A binder for this site has to cover greasy side chains while satisfying the acidic groups and exposed backbone that lie among them, on a surface built from helices and loops. The target is the sterile alpha motif domain-containing DNA processing protein A of Streptococcus, and the binder is a nanobody. All structures and binding changes described here are computational predictions, not experimental observations.

Target sequence: MDNFDIYKLKTAGLTNQQVINVLEYAEIREKELSVKDMAVVSECRNPALFIEKYLQLDDDLLRQEFEKFPSFSILEDVYPWDLSEIYNPPVLLFIKVIWIC

Starting nanobody: QVQLVESGGGLVQAGGSLRLACIASGRDIRLKISAWFRQAPGKEREFVAAILWLSGMAYYGESVKGRFTISRDNAKNTVYLQMNRLKPEDTAVYFCAASRKYLKHYDDEKKYAFWGQGTQVTVSS

A model of the two together, with the target as the first chain:
């Protein structure tokens, strides 16, 4: 799963912990996960609502929003280690750099 | 690098319980998966349980499923193995193993980079 996939899961209403459940499971499986598989593995409280929201998302429009800022995930080495150890760590961080002349 | 130190082994009667701990220390720990393996005298090392550090998702060998529970404490860099309803056939040296990489074959001992020295568990009848 790449950072856009993570962004889509968050947009479909999964919490950081629920996305982490899906992310780690995907790392140890070779098989691509269906939206139903992701609902089960996430342990989200309303799988039907998640599936509905996920299937309604327009990938092209969502990618336009996603690509406004560079990002890195909790799985990447650049992710602050101490932040990954807190309760419910943010799964995706966006870099917003303001250059001042 | 990463050093793993097991504790909590000992002698217990059949039907009893023990809790093993494995403390990770060192530079840049960043573990993705940890596991317990065990080796009885004259036998090959056997997969017991594995846990993913971020989610806490756990996997078990068939012979221990329902009796053993693996858990972790991210703040203490510690993995635990709660062993309940112990049987004489659980007698073995228990080893903690860990990896900085995700492992599709988490039950394959050859895939783990870091190992503890082992702790003896003896279950008497």
């Amino acid at each position: 799963m790449d950072n856009f996939d993570i962004y889509k899961l968050k947009t479909a209403g999964l919490t950081n912990q629920q996305v982490i459940n899906v992310l780690e499971y995907a790392e140890i499986r070779e098989k691509e996960l269906s939206v139903k598989d992701m609902a089960v593995v996430s342990e989200c409280r309303n799988p039907a609502l998640f599936i509905e929201k996920y299937l309604q998302l327009d990938d092209d429009l969502l990618r336009q929003e996603f690509e406004k800022f560079p990002s890195f995930s909790i799985l990447e080495d650049v992710y602050p280690w101490d932040l990954s150890e807190i309760y419910n760590p943010p799964v995706l961080l966006f870099i917003k750099v303001i250059w001042i002349c | 690098q990463v050093q793993l130190v097991e504790s909590g082994g000992g002698l217990v009667q059949a039907g009893g319980s023990l809790r093993l701990a494995c403390i990770a220390s060192g530079r840049d720990i960043r573990l993705k998966i940890s596991a317990w393996f065990r080796q009885a005298p004259g036998k090959e090392r056997e997969f017991v349980a594995a846990i993913l550090w971020l989610s806490g998702m756990a996997y078990y060998g068939e012979s221990v499923k329902g009796r053993f529970t693996i858990s972790r404490d991210n703040a203490k860099n510690t993995v635990y193995l709660q062993m309940n309803r112990l049987k004489p056939e659980d007698t073995a040296v228990y080893f903690c193993a860990a990896s900085r990489k995700y492992l599709k074959h988490y039950d394959d001992e050859k895939k783990y980079a870091f190992w503890g020295q082992g702790t003896q568990v003896t279950v008497s009848s």

Residues are numbered sequentially along each chain, not by an antibody scheme. At the start, the nanobody's CDR2 and CDR3 loops gather around target E24 and I28, while CDR1 reaches target D77 and W81. Every substitution is in the nanobody, and each candidate is made from and compared with the current lead, initially the starting design.

In CDR2, G56 only grazes target E24. What does G56->L do?

Result: The candidate ranks better and becomes the current lead. Leucine still only grazes E24, but in CDR1, I29 now rests on target W81 and K32 hydrogen-bonds to the backbone of target L75. The benefit may be indirect, perhaps from restricting a flexible loop.

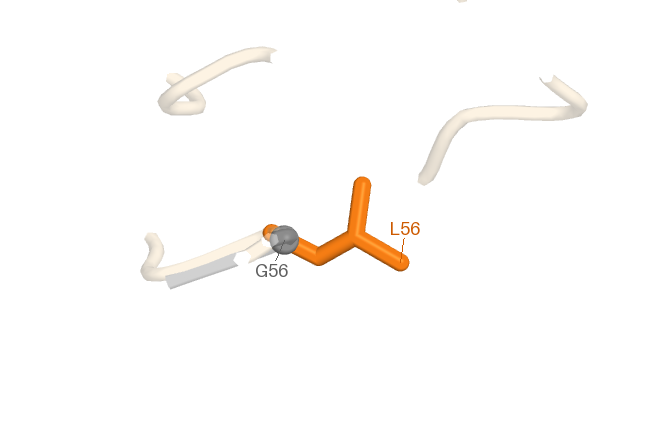
G56->L with no target residue near enough to draw, in the close-up colours of gray for old side chains, orange for new and blue for the target. The close-ups each come from a single predicted structure, whose polar contacts are dashed; some don't hold up in repeat predictions, and the text doesn't count them.

Binder R30 hydrogen-bonds to the backbone of target D77 and Y79 and lies against W81. L52 contacts target E24 and I28, S55 contacts N21 and hydrogen-bonds to E24, and L103 brushes I28. How does R30->K + L52->V + S55->Y + L103->F fare?

Result: It scores far below the current lead, with no reliable binding arrangement predicted. Tyrosine may crowd the serine's site, but the substitutions cannot be judged separately here.

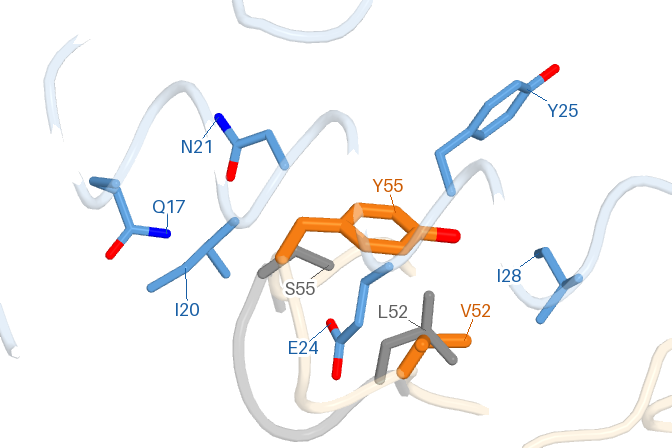
S55->Y and L52->V overlaid on the lead's pose, with target N21, E24 and I28.

S55 in CDR2 sits against target N21 and E24, hydrogen-bonding to E24 through both backbone and side chain. What follows from S55->H alone?

Result: The predicted effect is strongly negative, and the complex becomes uncertain. Histidine can form hydrogen bonds, but its ring probably does not fit where the small hydroxyl does.

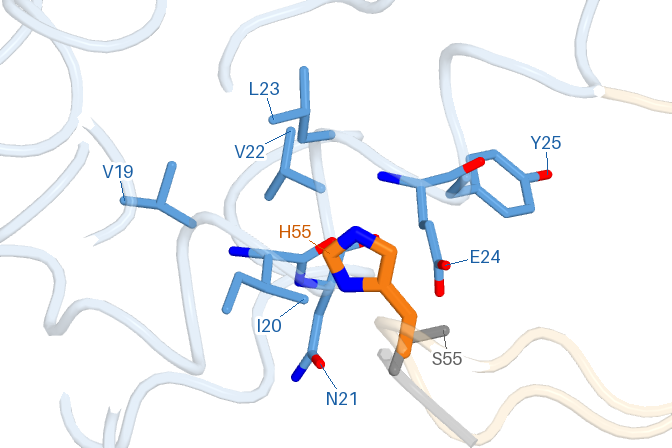
S55->H overlaid on the lead's pose, with target I20, N21 and E24.

Binder L52, Y59 and K104 all touch target I28, and L52 also meets E24. L54 contacts target I74 and E24, with a backbone hydrogen bond to the latter. How does L52->R + L54->S + Y59->H + K104->D rank?

Result: Far worse, with no dependable placement on the target. Polar groups replace much of the nonpolar cover on I28 and I74, a plausible collective cause.

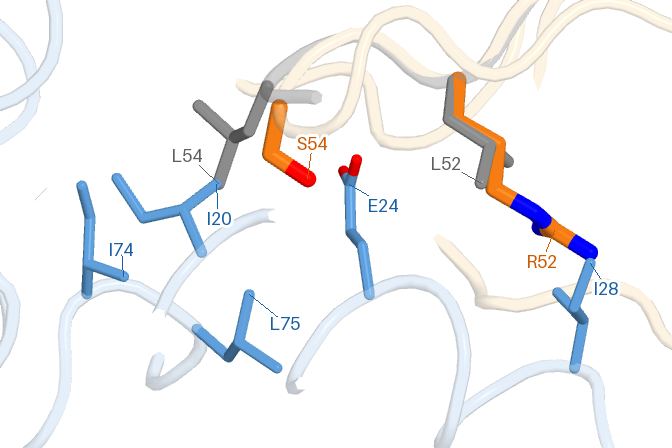
L54->S and L52->R overlaid on the lead's pose, with target E24, I28 and I74.

Y102 in CDR3 hydrogen-bonds to target E24 and lies against E27, I28 and L75. With L52 and Y59 on target I28 and L54 on I74, what comes of L52->R + L54->M + Y59->L + Y102->N?

Result: The calculation strongly disfavors the set and finds no convincing complex. Losing both aromatic rings and putting a charge beside I28 could each contribute.

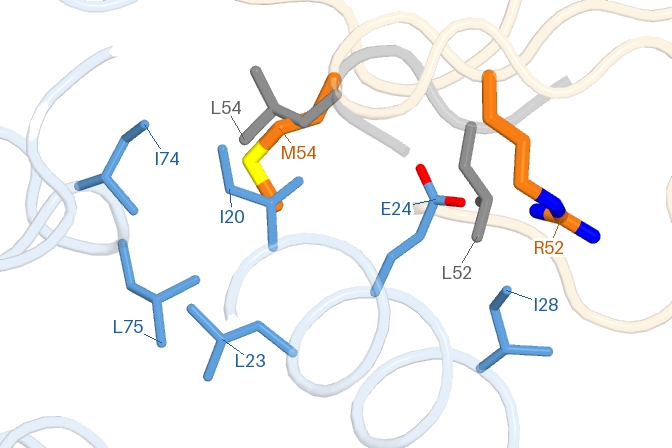
L54->M and L52->R beside target E24, I28, I74 and L75.

The ring of Y59 in CDR2 rests on target I28. What is the effect of Y59->R?

Result: It is expected to reduce affinity sharply, and the binder's position is unresolved. Although the target has acids nearby, this position faces a hydrocarbon side chain, which a ring probably covers better than a flexible cation.

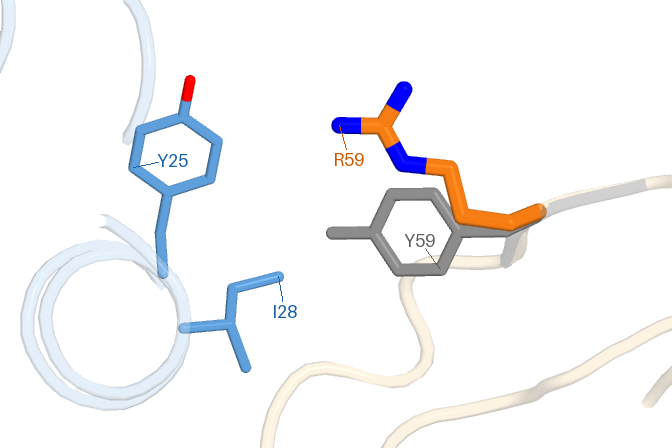
Y59->R overlaid on the lead's pose, with target Y25 and I28.

Binder Y102 pairs a hydrogen bond to target E24 with packing against E27, I28 and L75. How does Y102->W compare?

Result: The candidate ranks far worse and lacks a trustworthy pose. Aromatic character is evidently not enough, since tryptophan is bulkier and places its hydrogen-bond donor differently.

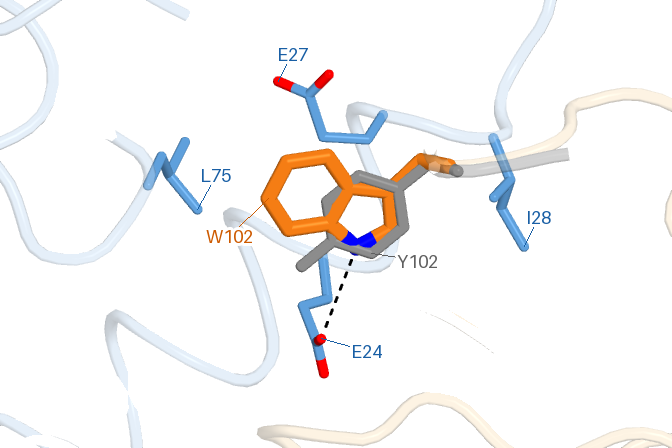
Y102->W among target E24, E27, I28 and L75.

Binder S55 offers its hydroxyl to target E24, next to N21. What happens with S55->R?

Result: The predicted effect is heavily negative, with no well-defined complex. Arginine could in principle pair with glutamate but, like histidine, is probably too large here.

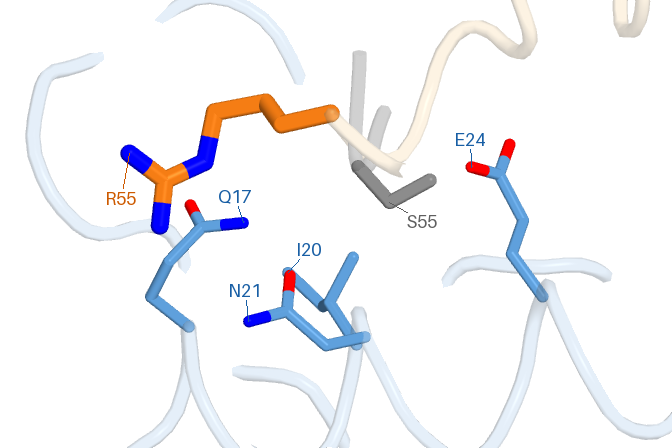
S55->R overlaid on the lead's pose, with target Q17, I20, N21 and E24.

Binder Y102 touches the acidic target residues E24 and E27, as well as I28 and L75. Where does Y102->K land?

Result: Far below the current lead, without a credible docking arrangement. Together with tryptophan, this suggests that tyrosine's particular shape and hydroxyl matter more than complementary charge.

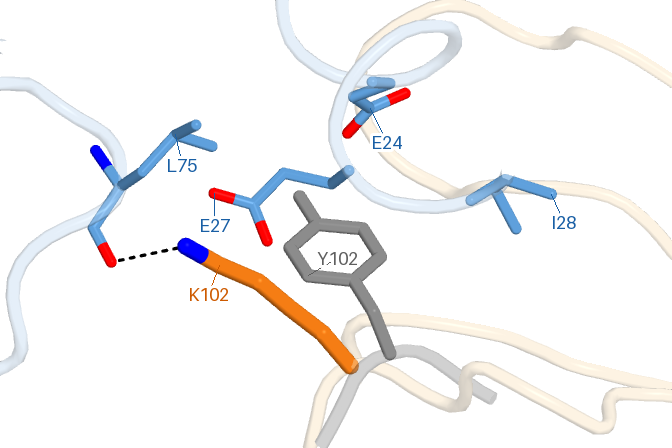
Y102->K among target E24, E27, I28 and L75.

Binder M57 lies on target Y25 and L56 grazes E24, while I33 and K111 make no lasting contact. What does I33->E + L56->G + M57->R + K111->E bring?

Result: This set ranks worse, and the binder shifts. E33 forms a salt bridge with target R29, R57 with target E24 and E43, and K104 with target E30. However, binder R30 loses its bonds to the target backbone and I29 leaves W81. The new ion pairs apparently fail to repay those losses and the return to glycine at 56.

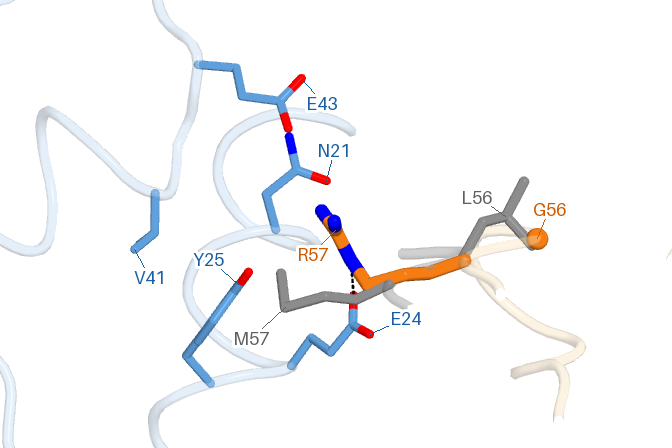
M57->R and L56->G with target E24, Y25 and E43.

Binder S55 nestles against target N21 and E24. How does S55->Y fare on its own?

Result: It is strongly disfavored by the calculation, which cannot place the binder with confidence. Tyrosine keeps a hydroxyl but holds it much farther out, again pointing to a size limit.

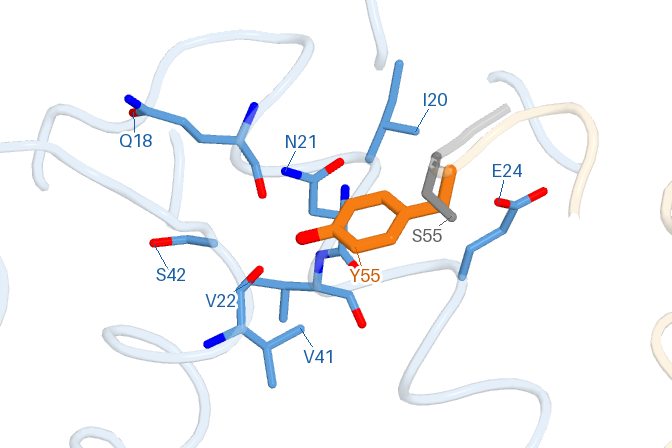
S55->Y overlaid on the lead's pose, with target I20, N21 and E24.

Binder D28 skims target W81, L52 and Y59 cover target I28, and S55 bonds to E24. What is predicted for D28->Y + L52->I + S55->R + Y59->F?

Result: The candidate scores far below the current lead and has no reliable pose. S55->R is strongly disfavored by itself, so little can be learned about its companions.

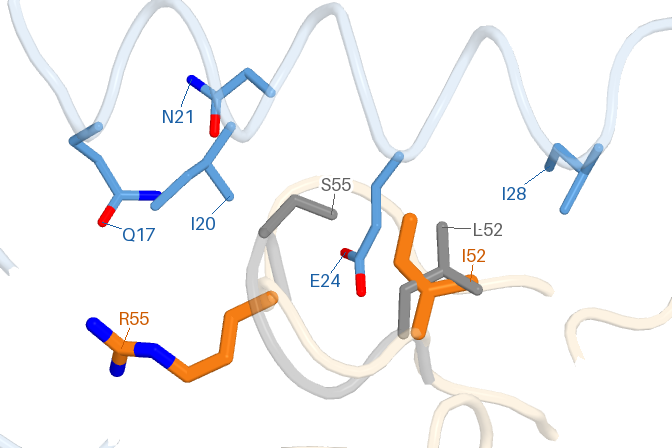
S55->R and L52->I overlaid on the lead's pose, with target N21, E24 and I28.

I33 in CDR1 has no persistent contact with the target. What does I33->M do?

Result: It is expected to enhance affinity, and the current lead now carries it along with L56. M33 lightly touches target I28, while binder I29 loses its packing on W81. The longer, unbranched side chain may settle more easily beside I28, though so light a contact hardly explains the gain.

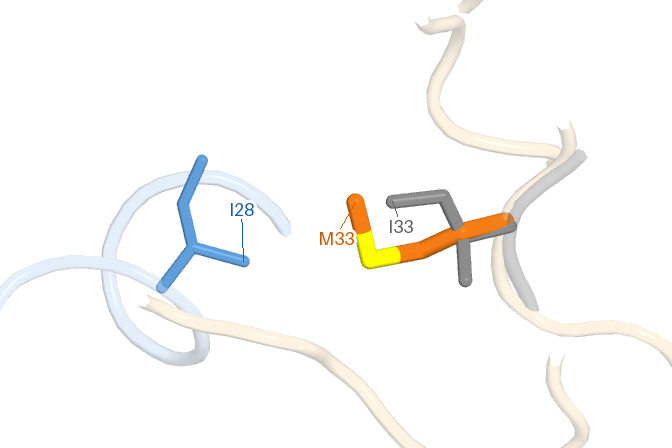
I33->M near target I28.

K32 in CDR1 hydrogen-bonds to the backbone of target L75. How does K32->I rank?

Result: It ranks far worse. Isoleucine loses that bond and merely brushes target E24. A backbone carbonyl needs a donor, which a hydrocarbon side chain cannot supply, and this likely accounts for the drop.

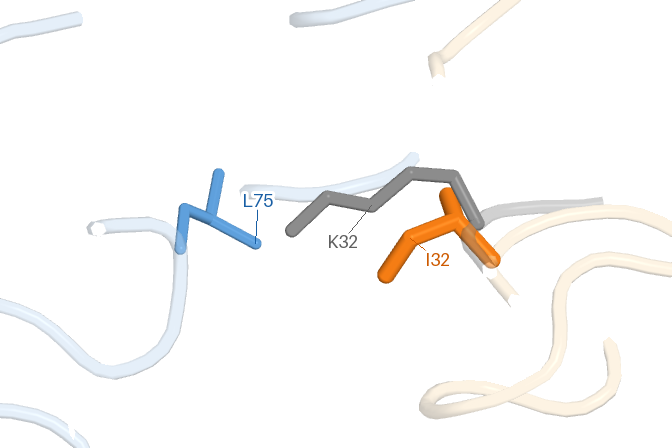
K32->I beside target L75.

Binder L31 has no steady contact, M33 touches target I28 lightly, W53 skims E24, W81 and E85, and L56 grazes E24. What comes of L31->Y + M33->G + W53->H + L56->R?

Result: The predicted effect is large and negative. H53 and R56 only brush target E24, and Y31 and G33 make no steady contact. Framework N74 gains contact with target E85, but binder K32, S55 and Y59 lose their holds on L75, N21 and I28, respectively. Some of the replaced residues may support the loops' shape.

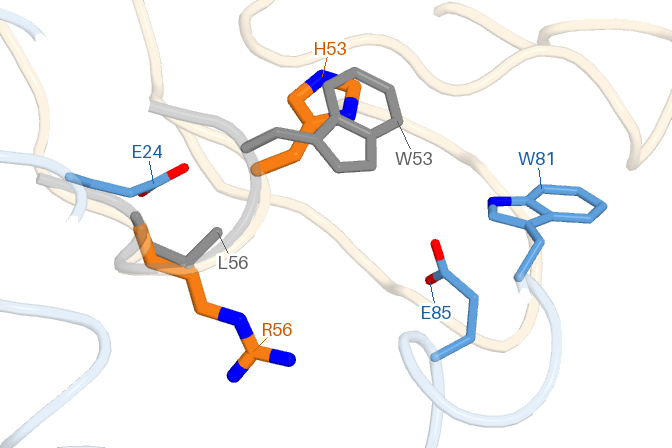
W53->H and L56->R with target E24, W81 and E85.

Binder D28 now has no steady contact, K32 bonds to the backbone of target L75, L54 meets E24 and I74, and L103 brushes I28. How does D28->G + K32->R + L54->F + L103->I fare?

Result: It scores above the current lead and replaces it. F54 keeps the leucine's contacts and adds target I20, L75 and S84, while R32 keeps the backbone bond and also lies against L75. G28 and I103 touch the target only lightly. Binder R27 gains packing on target W81 and a salt bridge to D82, and I29 a backbone hydrogen bond to W81, though S55 loses some packing on E24. Fuller nonpolar burial and removal of an acid near an acidic surface may both help, but no substitution is isolated.

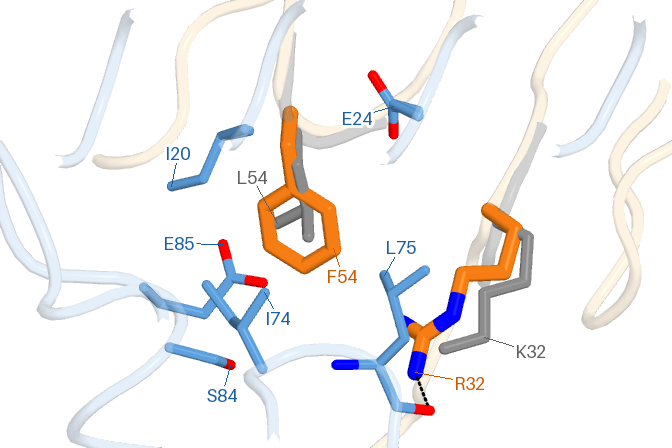
L54->F and K32->R with target I20, E24, I74, L75 and S84.

The best design overall is this last candidate, carrying D28->G + K32->R + I33->M + L54->F + G56->L + L103->I. It ranks far better than the start, and its interface is predicted with confidence.

Final nanobody: QVQLVESGGGLVQAGGSLRLACIASGRGIRLRMSAWFRQAPGKEREFVAAILWFSLMAYYGESVKGRFTISRDNAKNTVYLQMNRLKPEDTAVYFCAASRKYIKHYDDEKKYAFWGQGTQVTVSS

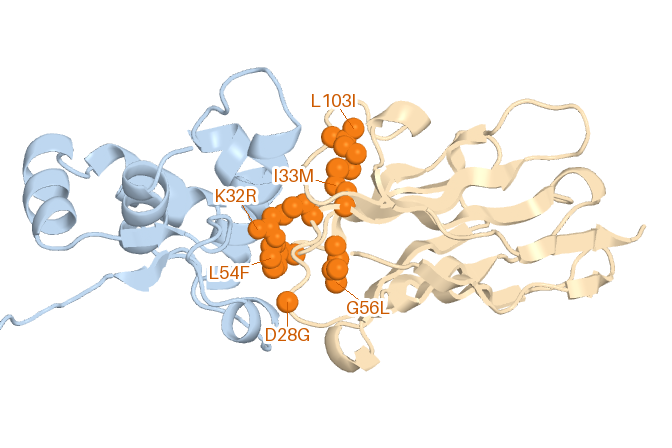
The whole final complex, with the target pale blue, the binder pale orange and side chains that differ from the start as orange spheres.

The predictions favor a binder that surrounds target E24 with hydrogen bonds, from the backbone of residues 53 to 55 and the hydroxyls of S55 and Y102. Position 55 appears to need a small polar side chain, and 102 prefers tyrosine to tryptophan or lysine. Target I28 is covered by binder L52, Y59, Y102 and K104, and the patch of target I20, I74 and L75 accommodates phenylalanine at 54, though that is tested only in combination. Long cationic donors at binder positions 30 and 32 suit the exposed backbone of target L75, D77 and Y79, while binder R27 and framework R72 pair with target D82 and E85. At the margins, leucine at 56 and methionine at 33 are favored.

The calculations argue against bulk at 55, a hydrocarbon side chain at 32, and trading the ring at 59 or 102 for a positive charge simply because the target is acidic.